# Reshaping a nanobody against a YdhG-like protein

The surface this nanobody covers is a tyrosine-rich patch of strands and loops, edged by helix, on a YdhG-like domain-containing protein from Chryseobacterium. The binder meets it with all three CDRs and part of its framework. All structures here are computed, so every effect on binding is a prediction and not a measurement.

Target sequence: MENTFKNIDDYILLFPINVQKRFIGLRKAIHSQVPNLEEYISYQMPAFKYKGKPLVYFAGYKKHIGFYPGAEGIKNFEKDFEERNYKFSKGAVQFPIDEDIPLDLVNKIVAFRITEIEQKKS

Starting nanobody: QLQLVESGGGLVQAGGSMRLSCAASRNVDDLVIGWHRQAPGKQRELVAKIIDGITGYADSVKGRFTISRDNTKNTVYLQMNSLKVEDTAVYYCAALDLYTLEEYWGQGTQVTVSS

Co-folded model of the target and the binder:
């Protein structure tokens, strides 16, 4: 049967209840910085646009949640990731799927990304 | 900028196999690479993706298609086995750059499966 989800609501429903709660919290944190972010699905991953530009992606995996805020969204928060023992690369950070997502940190990363998009006009 | 060039499409009989290649103009380690297809009159759909070594497939192709990459050649492959007439479509290689979050698309290659 083909994957039929078209939106983030349907995506979240594919996961166990405790993971759904974490995705709901993550989605809320992403929205908290500005009103009316555009949601979409790309590469079968939840995605968000701010002023027509990609803001962040996230995805669920077997043992972690991947968060993809772009290179500067990782670089500027590496110390925070190290302090929490999160695995990260130049474009991705992994949140353990069985732990609470650090929603305050997500807020800071998204705020940084919004500022980055605002400063890189057109 | 990232350029993607597909190759390997063509005509094949049902039950046969075909391999598509997607050559990238730079290293593919930091990319989400996906193969999409668009059959006549249908919306484009993702059939396979690879991100950080983790693969994903549409249900319609699981067990028949395999996505892989060769980082030394900056190339991603789609091995398509046990092909069916309904696999007939234009197949597109696409990439999401995890650094910039920009998307890039190839030109597409036709795959036609005859009964």
């Amino acid at each position: 049967m083909e994957n039929t989800f078209k939106n983030i609501d349907d995506y979240i429903l594919l996961f166990p209840i405790n993971v759904q709660k974490r995705f709901i919290g993550l989605r809320k944190a992403i929205h908290s910085q500005v009103p009316n972010l555009e949601e979409y699905i790309s590469y079968q991953m939840p995605a968000f646009k701010y002023k027509g530009k990609p803001l962040v992606y996230f995805a669920g995996y077997k043992k972690h949640i991947g968060f993809y805020p772009g290179a500067e969204g990782i670089k500027n928060f590496e110390k925070d990731f190290e302090e929490r023992n999160y695995k990260f690369s130049k474009g991705a950070v992994q949140f353990p799927i069985d732990e609470d997502i650090p929603l305050d940190l997500v807020n800071k990363i998204v705020a940084f990304r919004i500022t980055e998009i605002e400063q890189k006009k057109s | 900028q990232l350029q993607l060039v597909e190759s390997g499409g063509g005509l094949v009989q049902a039950g046969g196999s075909m391999r598509l290649s997607c050559a990238a103009s730079r290293n593919v380690d930091d990319l989400v690479i996906g193969w999409h297809r668009q059959a006549p009159g249908k919306q484009r759909e993702l059939v396979a993706k690879i991100i950080d070594g983790i693969t994903g497939y549409a249900d319609s192709v699981k067990g028949r298609f395999t996505i892989s990459r060769d980082n030394t050649k900056n190339t991603v492959y789609l091995q398509m086995n046990s092909l069916k007439v309904e696999d007939t479509a234009v197949y597109y290689c696409a990439a999401l750059d995890l650094y910039t979050l920009e998307e890039y698309w190839g030109q597409g290659t036709q795959v036609t499966v005859s009964s």

Residues are numbered sequentially along each chain, without an antibody scheme. Each mutant is made from the running best and compared with it, beginning with the starting nanobody.

## Mutant 1: V32L+L98F

Problem: What happens when V32L+L98F enlarges hydrophobic side chains in CDR1 and CDR3?

Solution: The mutant is predicted to bind worse. Binder L32 keeps valine's contact with target Y43 and also reaches M45. Binder F98 stays against target Y68 and G91 and adds a backbone hydrogen bond with A71. However, binder K49 stops resting against target Y43, so the extra bulk may disturb the surrounding fit.

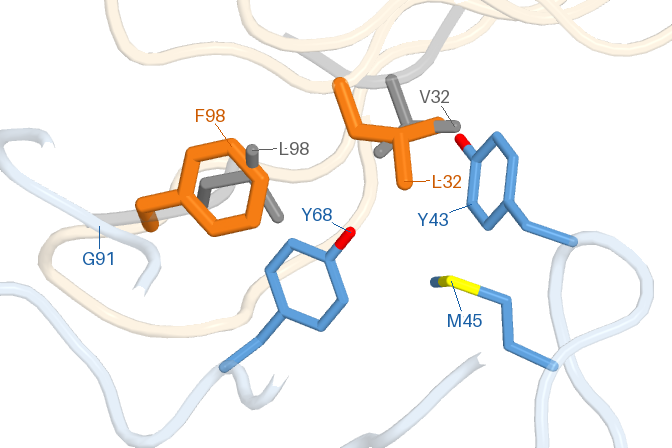
V32L+L98F near target Y43, M45, Y68 and G91, with old side chains gray, new ones orange and target residues blue. Dashes in these pictures mark polar contacts in a single prediction; some don't hold up in repeat predictions, and the text doesn't count them.

## Mutant 2: L101Y+E103S

Problem: How does CDR3 respond to L101Y+E103S, which adds a ring and removes a charge?

Solution: Predicted binding is worse. Binder Y101 retains leucine's contacts with target P54, Y57 and G70, touches L55, and hydrogen-bonds to the backbone of L55, Y68 and G70. Binder S103, though, loses glutamate's hydrogen bond to target S42 and its contact with Y43. That loss may outweigh the gains, but neither substitution is tested alone.

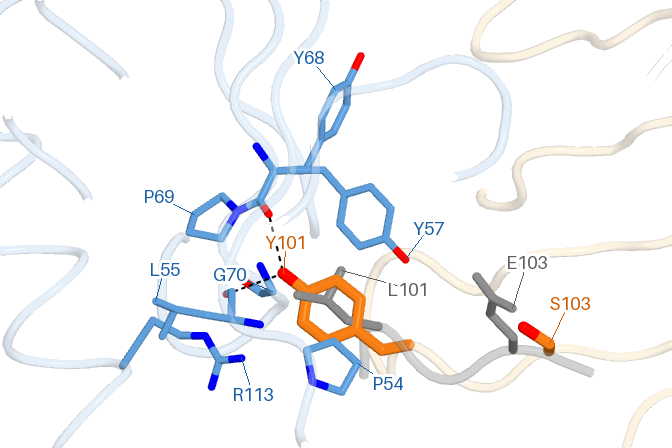
L101Y+E103S with target residues including P54, L55, Y57, Y68 and G70.

## Mutant 3: I54V+L96E

Problem: What follows from I54V+L96E, a shorter side chain in CDR2 and an acid in CDR3?

Solution: This pair is predicted to bind far worse. Originally, binder I54 lies against target Y61, and binder L96 against target Y43 and Y57. The mutant cannot be placed reliably, so its contacts are unknown. Burying a charge between aromatic rings is a plausible cause, though I54V may contribute.

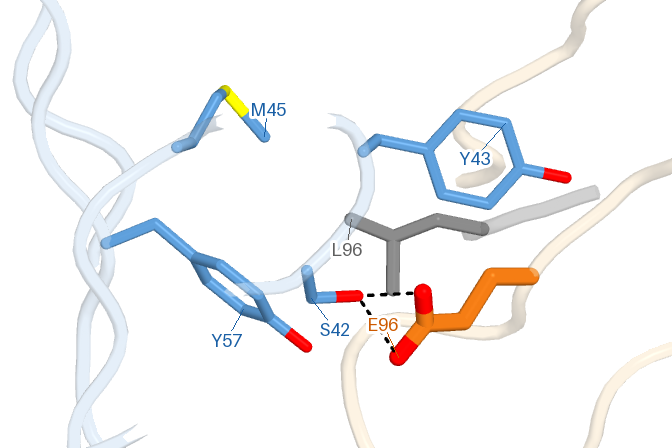
The L96E substitution beside target S42, Y43, M45 and Y57.

## Mutant 4: I51H

Problem: Does I51H, which puts a polar ring in CDR2, make a difference?

Solution: Predicted binding is about the same, and the running best stands. Binder I51 touches target Y61 and Y68, whereas histidine touches only Y68. Contact between the rings may make up for what is lost.

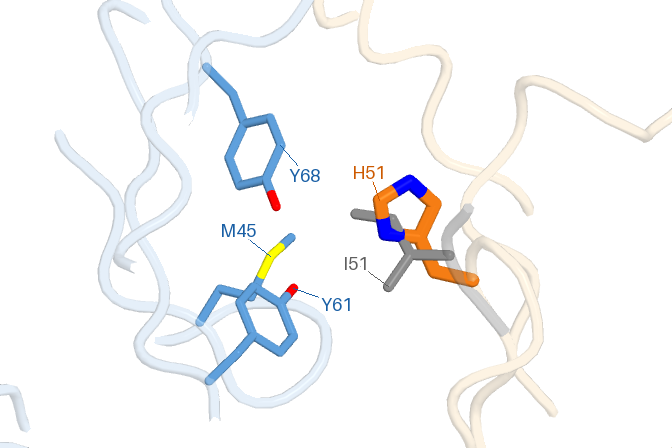
I51H alongside target M45, Y61 and Y68.

## Mutant 5: K49A

Problem: What if K49A cuts a CDR2 lysine back to a methyl group?

Solution: The nanobody is predicted to bind far worse. Binder K49 lies along target Y43 and hydrogen-bonds to its backbone. Alanine has neither the reach nor the side-chain donor to do this, which may be why modelling finds no dependable arrangement for the complex.

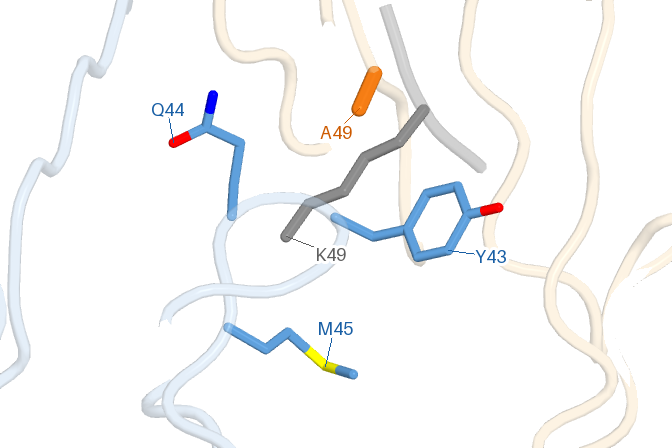
K49A next to target Y43, Q44 and M45.

## Mutant 6: E103Y

Problem: How does E103Y, exchanging a CDR3 acid for an aromatic ring, fare?

Solution: Far worse binding is predicted. Binder E103 hydrogen-bonds to target S42 and leans on Y43, while the tyrosine mutant has no trustworthy placement. Tyrosine can form hydrogen bonds too, but its rigid ring probably cannot put a polar group where the flexible glutamate does.

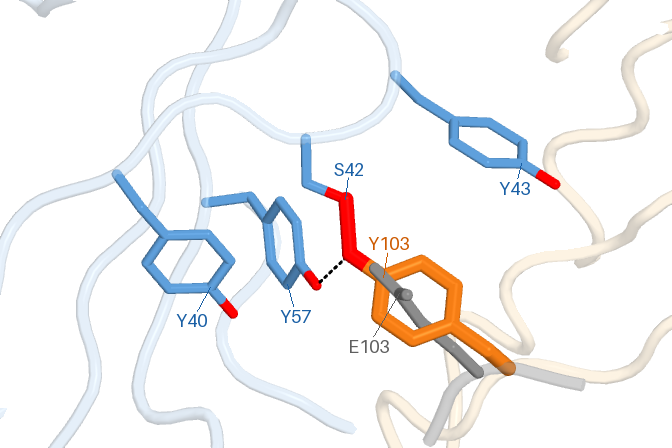
E103Y with target Y40, S42, Y43 and Y57.

## Mutant 7: I51M

Problem: What does the flexible, unbranched side chain of I51M do in CDR2?

Solution: It leaves predicted binding essentially unchanged and is not kept. Of isoleucine's partners, methionine retains target Y61 and drops Y68, the reverse of histidine. Binder position 51 seems able to manage with either tyrosine.

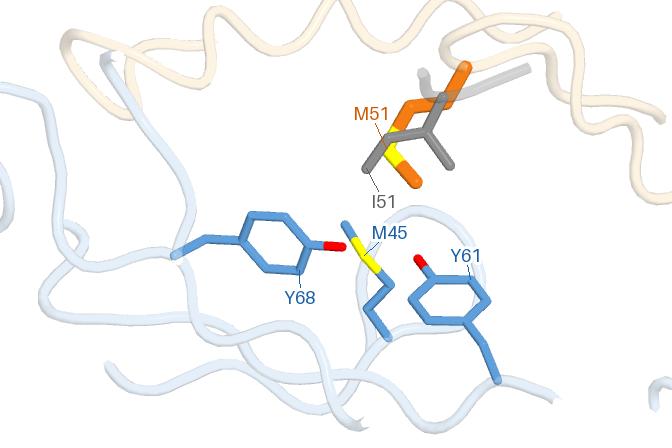
I51M near target M45, Y61 and Y68.

## Mutant 8: L98F+Y99E

Problem: What comes of changing neighbouring CDR3 residues with L98F+Y99E?

Solution: The mutant is predicted to bind about as well as the running best, which stays. Binder F98 adds target M45 and Y57 to leucine's contacts with Y68 and G91. Binder E99, like the tyrosine, touches target A71 and K90 and shares a backbone hydrogen bond with A71. The wider contact brings no net gain, although opposing effects could be cancelling.

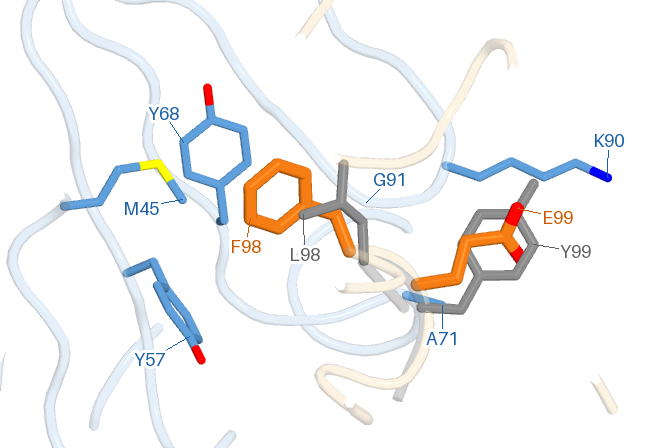
L98F+Y99E among target M45, Y57, Y68, A71, K90 and G91.

## Mutant 9: A94Y

Problem: What is the effect of A94Y, a large ring at the base of CDR3?

Solution: It is predicted to make binding far worse. Binder A94 only grazes target Y43, and with tyrosine there the complex has no convincing model. A likely reading is that this position has little room for a larger side chain.

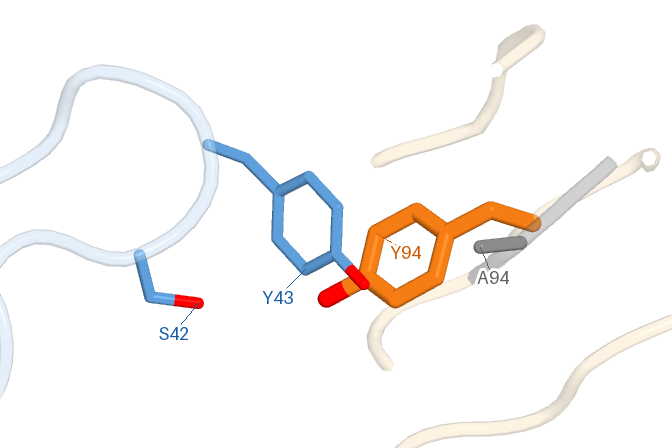
A94Y beside target S42 and Y43.

## Mutant 10: Y99A

Problem: What if Y99A removes a ring from the middle of CDR3?

Solution: This mutant is predicted to bind better and becomes the running best. Binder A99 gives up tyrosine's packing against target A71, yet keeps the backbone hydrogen bond with it and still touches K90. A bond between backbones needs no particular side chain, so the ring appears dispensable. The contacts do not show why removing it helps.

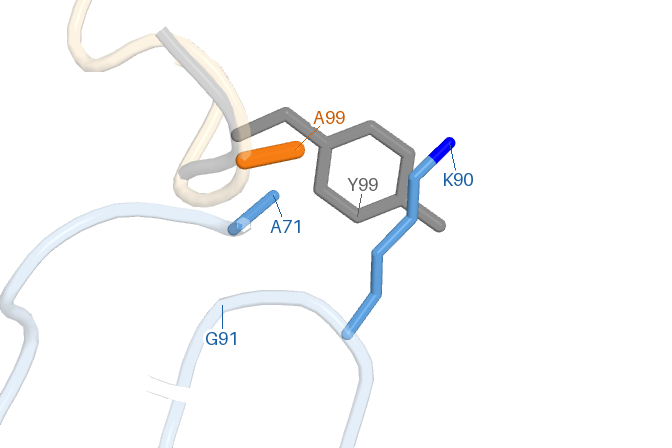
Y99A with target A71, K90 and G91.

## Mutant 11: K49S+I54T

Problem: How do the small hydroxyl side chains of K49S+I54T affect CDR2?

Solution: The pair is predicted to bind worse than the running best, which now carries Y99A. Binder S49 hydrogen-bonds to target Q44 in place of lysine's bond to the Y43 backbone. Binder T54 still touches target Y61. Elsewhere, binder V32 gains target M45, and binder E103 moves its hydrogen bond from target S42 to Y43. Taken with K49A, this suggests that lysine's reach matters, though I54T is not cleared.

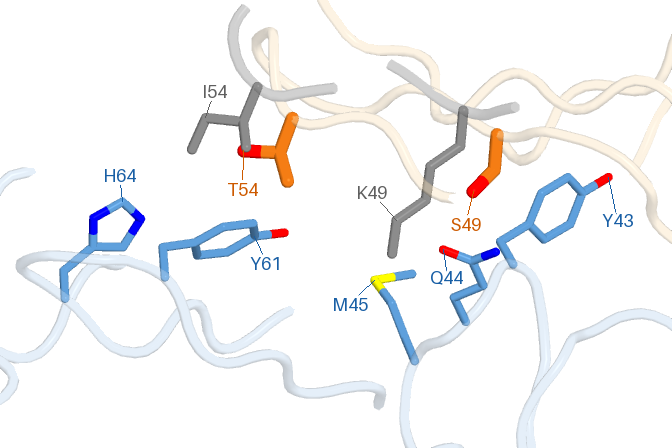
K49S+I54T near target Y43, Q44, M45, Y61 and H64.

## Mutant 12: D52N+A95D

Problem: What happens when D52N+A95D takes an acid from CDR2 and adds one to CDR3?

Solution: Binding is predicted to be far worse. Binder residue 52 still only brushes target Q94, and the backbone of binder residue 95 still hydrogen-bonds to target Y43, so the contacts offer no explanation. One possibility is the cost of shielding the new aspartate from water.

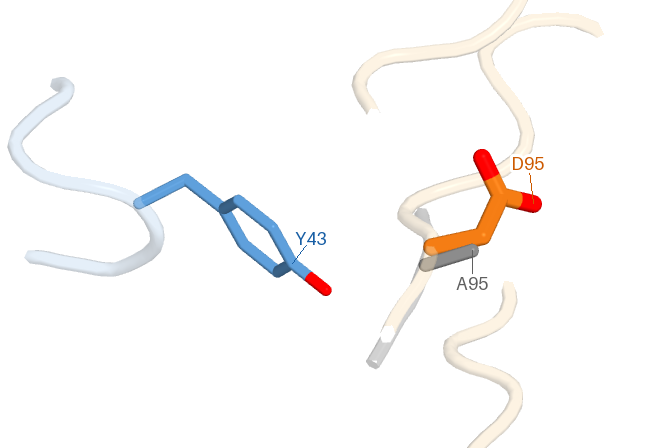
The A95D substitution next to target Y43.

## Mutant 13: L98V

Problem: Does shortening a CDR3 leucine with L98V matter?

Solution: Yes, the mutant is predicted to bind far worse. Valine touches target Y68 and G91 just as leucine does, so a change of partners is not the cause. Valine is shorter and branches closer to the backbone than leucine or phenylalanine, which might loosen the fit or strain the loop.

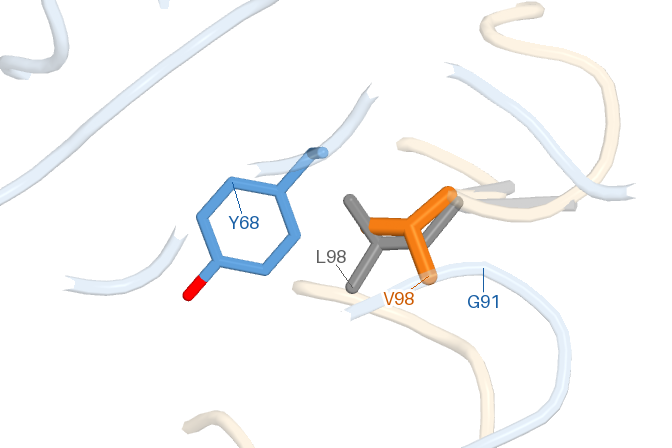
L98V beside target Y68 and G91.

## Mutant 14: I33V+I51H

Problem: How does I33V+I51H fare, pairing a smaller CDR1 residue with the CDR2 histidine?

Solution: It is predicted to bind better, and both substitutions join Y99A in the running best. Binder residue 33 remains at the very edge of contact with target Y43, and binder H51 again keeps target Y68 but not Y61. Binder L98 leaves target G91, while binder E103 switches its hydrogen bond from target S42 to Y43. I51H alone is neutral in the starting nanobody, so the gain may come from I33V or from the combination, including Y99A.

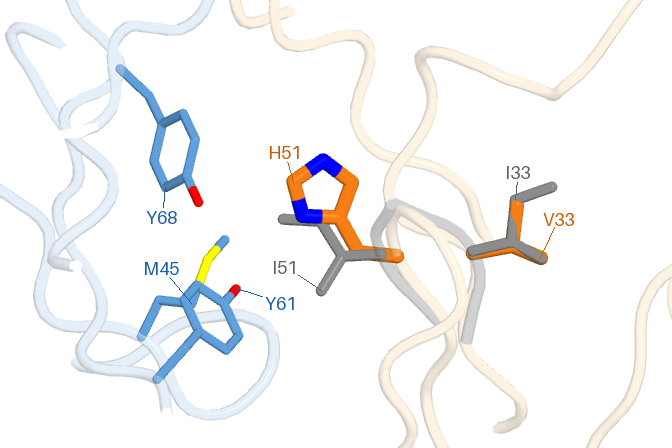
I33V+I51H with target M45, Y61 and Y68.

## Mutant 15: V32L+E102K

Problem: What results from V32L+E102K, a larger CDR1 residue with a charge reversal in CDR3?

Solution: The prediction is worse binding. Binder L32 again reaches target M45 as well as Y43, and binder residue 102 has no lasting contact in either form. Binder D30, A94 and L98 gain target K90, Y43 and G91 respectively, but binder H51 loses target Y68. Both mutants containing V32L lose a CDR2 contact, hinting that leucine shifts the fit, though it is never tested alone.

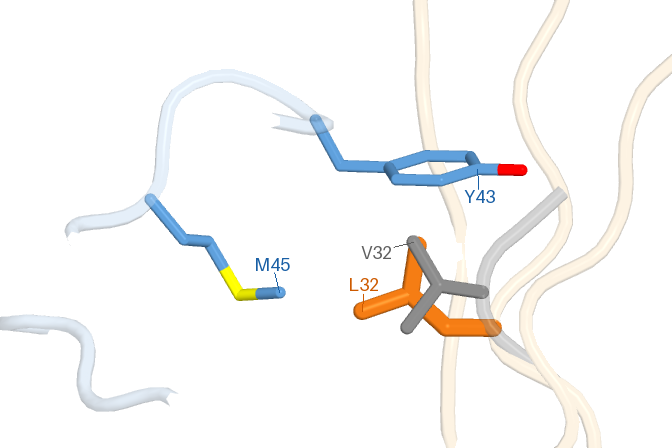
The V32L substitution near target Y43 and M45.

## Mutant 16: E103F

Problem: What does a nonpolar ring do in place of the CDR3 glutamate in E103F?

Solution: The mutant is predicted to bind worse. Binder F103 still rests against target Y43 but cannot make glutamate's hydrogen bond to it. New bonds from the backbone of binder G34 and A94 to target Y43 do not compensate, nor does binder L98 regaining target G91. Position 103 seems to need a well-placed polar end as well as packing.

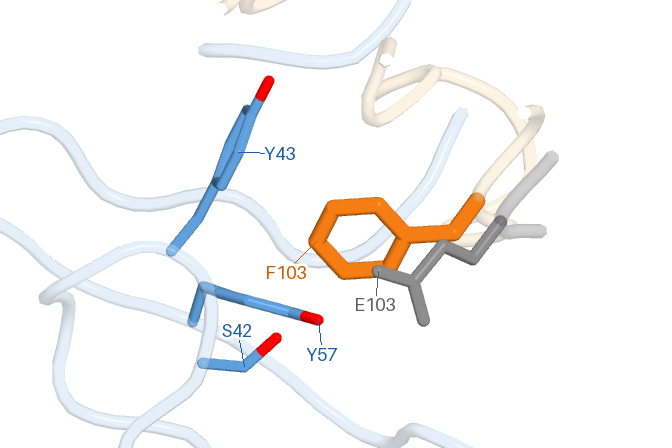
E103F alongside target S42, Y43 and Y57.

## Mutant 17: L96D

Problem: What if L96D puts a short acid in CDR3?

Solution: Predicted binding becomes far worse. Binder D96 keeps target Y43 and hydrogen-bonds to S42, but loses leucine's contact with Y57. Binder E103 also lets go of target Y43, and scattered gains, such as binder L98 meeting target M45, do not offset this. As with the mutant containing L96E, a charge seems ill suited to this aromatic site, and it may also repel binder E103.

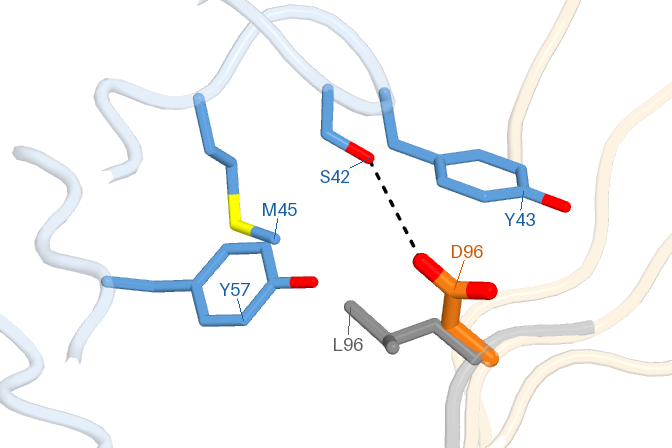
L96D among target S42, Y43, M45 and Y57.

## Mutant 18: A94M

Problem: How does the base of CDR3 respond to the long, flexible side chain of A94M?

Solution: This mutant is predicted to bind far worse. Methionine presses against target Y43, which alanine only skims. Binder E103 moves its hydrogen bond from target Y43 back to S42, and binder D59 gains contact with target E2. Together with A94Y, the result suggests crowding that even a flexible side chain cannot escape.

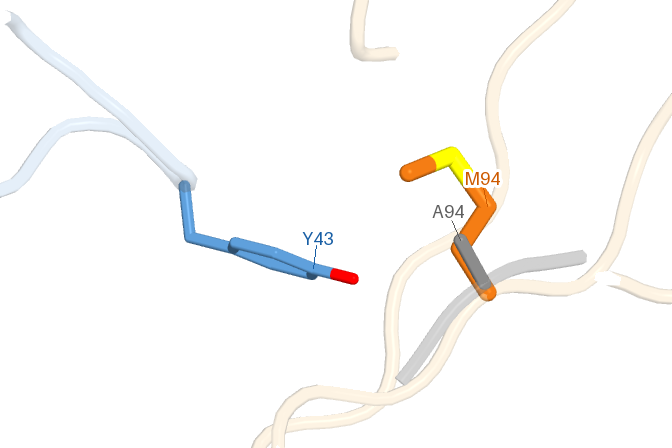
A94M beside target Y43.

## The overall best design

The best design carries I33V+I51H+Y99A. It is predicted to bind far better than the starting nanobody, and its interface is modelled with confidence.

Final nanobody: QLQLVESGGGLVQAGGSMRLSCAASRNVDDLVVGWHRQAPGKQRELVAKIHDGITGYADSVKGRFTISRDNTKNTVYLQMNSLKVEDTAVYYCAALDLATLEEYWGQGTQVTVSS

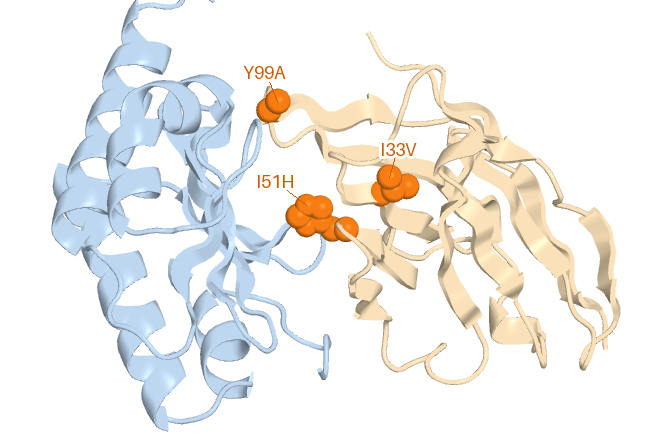
The whole final complex, with the target pale blue, the binder pale orange and the side chains of I33V+I51H+Y99A as orange spheres.

## What does this target want from a binder?

The predictions favor a close fit around target Y43. Binder V32, H36, L46, L96 and E103 surround it, while binder K49, E103 and the backbone of A95 hydrogen-bond to it. The preferred side chains are a long donor, lysine, at binder position 49, a flexible acceptor, glutamate, at 103, and a hydrophobic leucine at 96 spanning target Y43 and Y57.

Further along CDR3, the models favor leucine at 98 against target Y68 and retain leucine at 101 against target P54, Y57 and G70. Alanine is preferred to tyrosine at binder position 99, whose backbone bonds to target A71. Binder position 51 accepts isoleucine, methionine or histidine, and the best design pairs histidine with valine at 33.

In the binder, the predictions argue against bulk at 94, acids at 96, valine at 98, short side chains at 49 and aromatic rings at 103. Leucine at 32, aspartate at 95 and serine at 103 are suspect too, though seen only in pairs. Extra contacts alone are a poor guide, and the models favor preserving the fit around target Y43.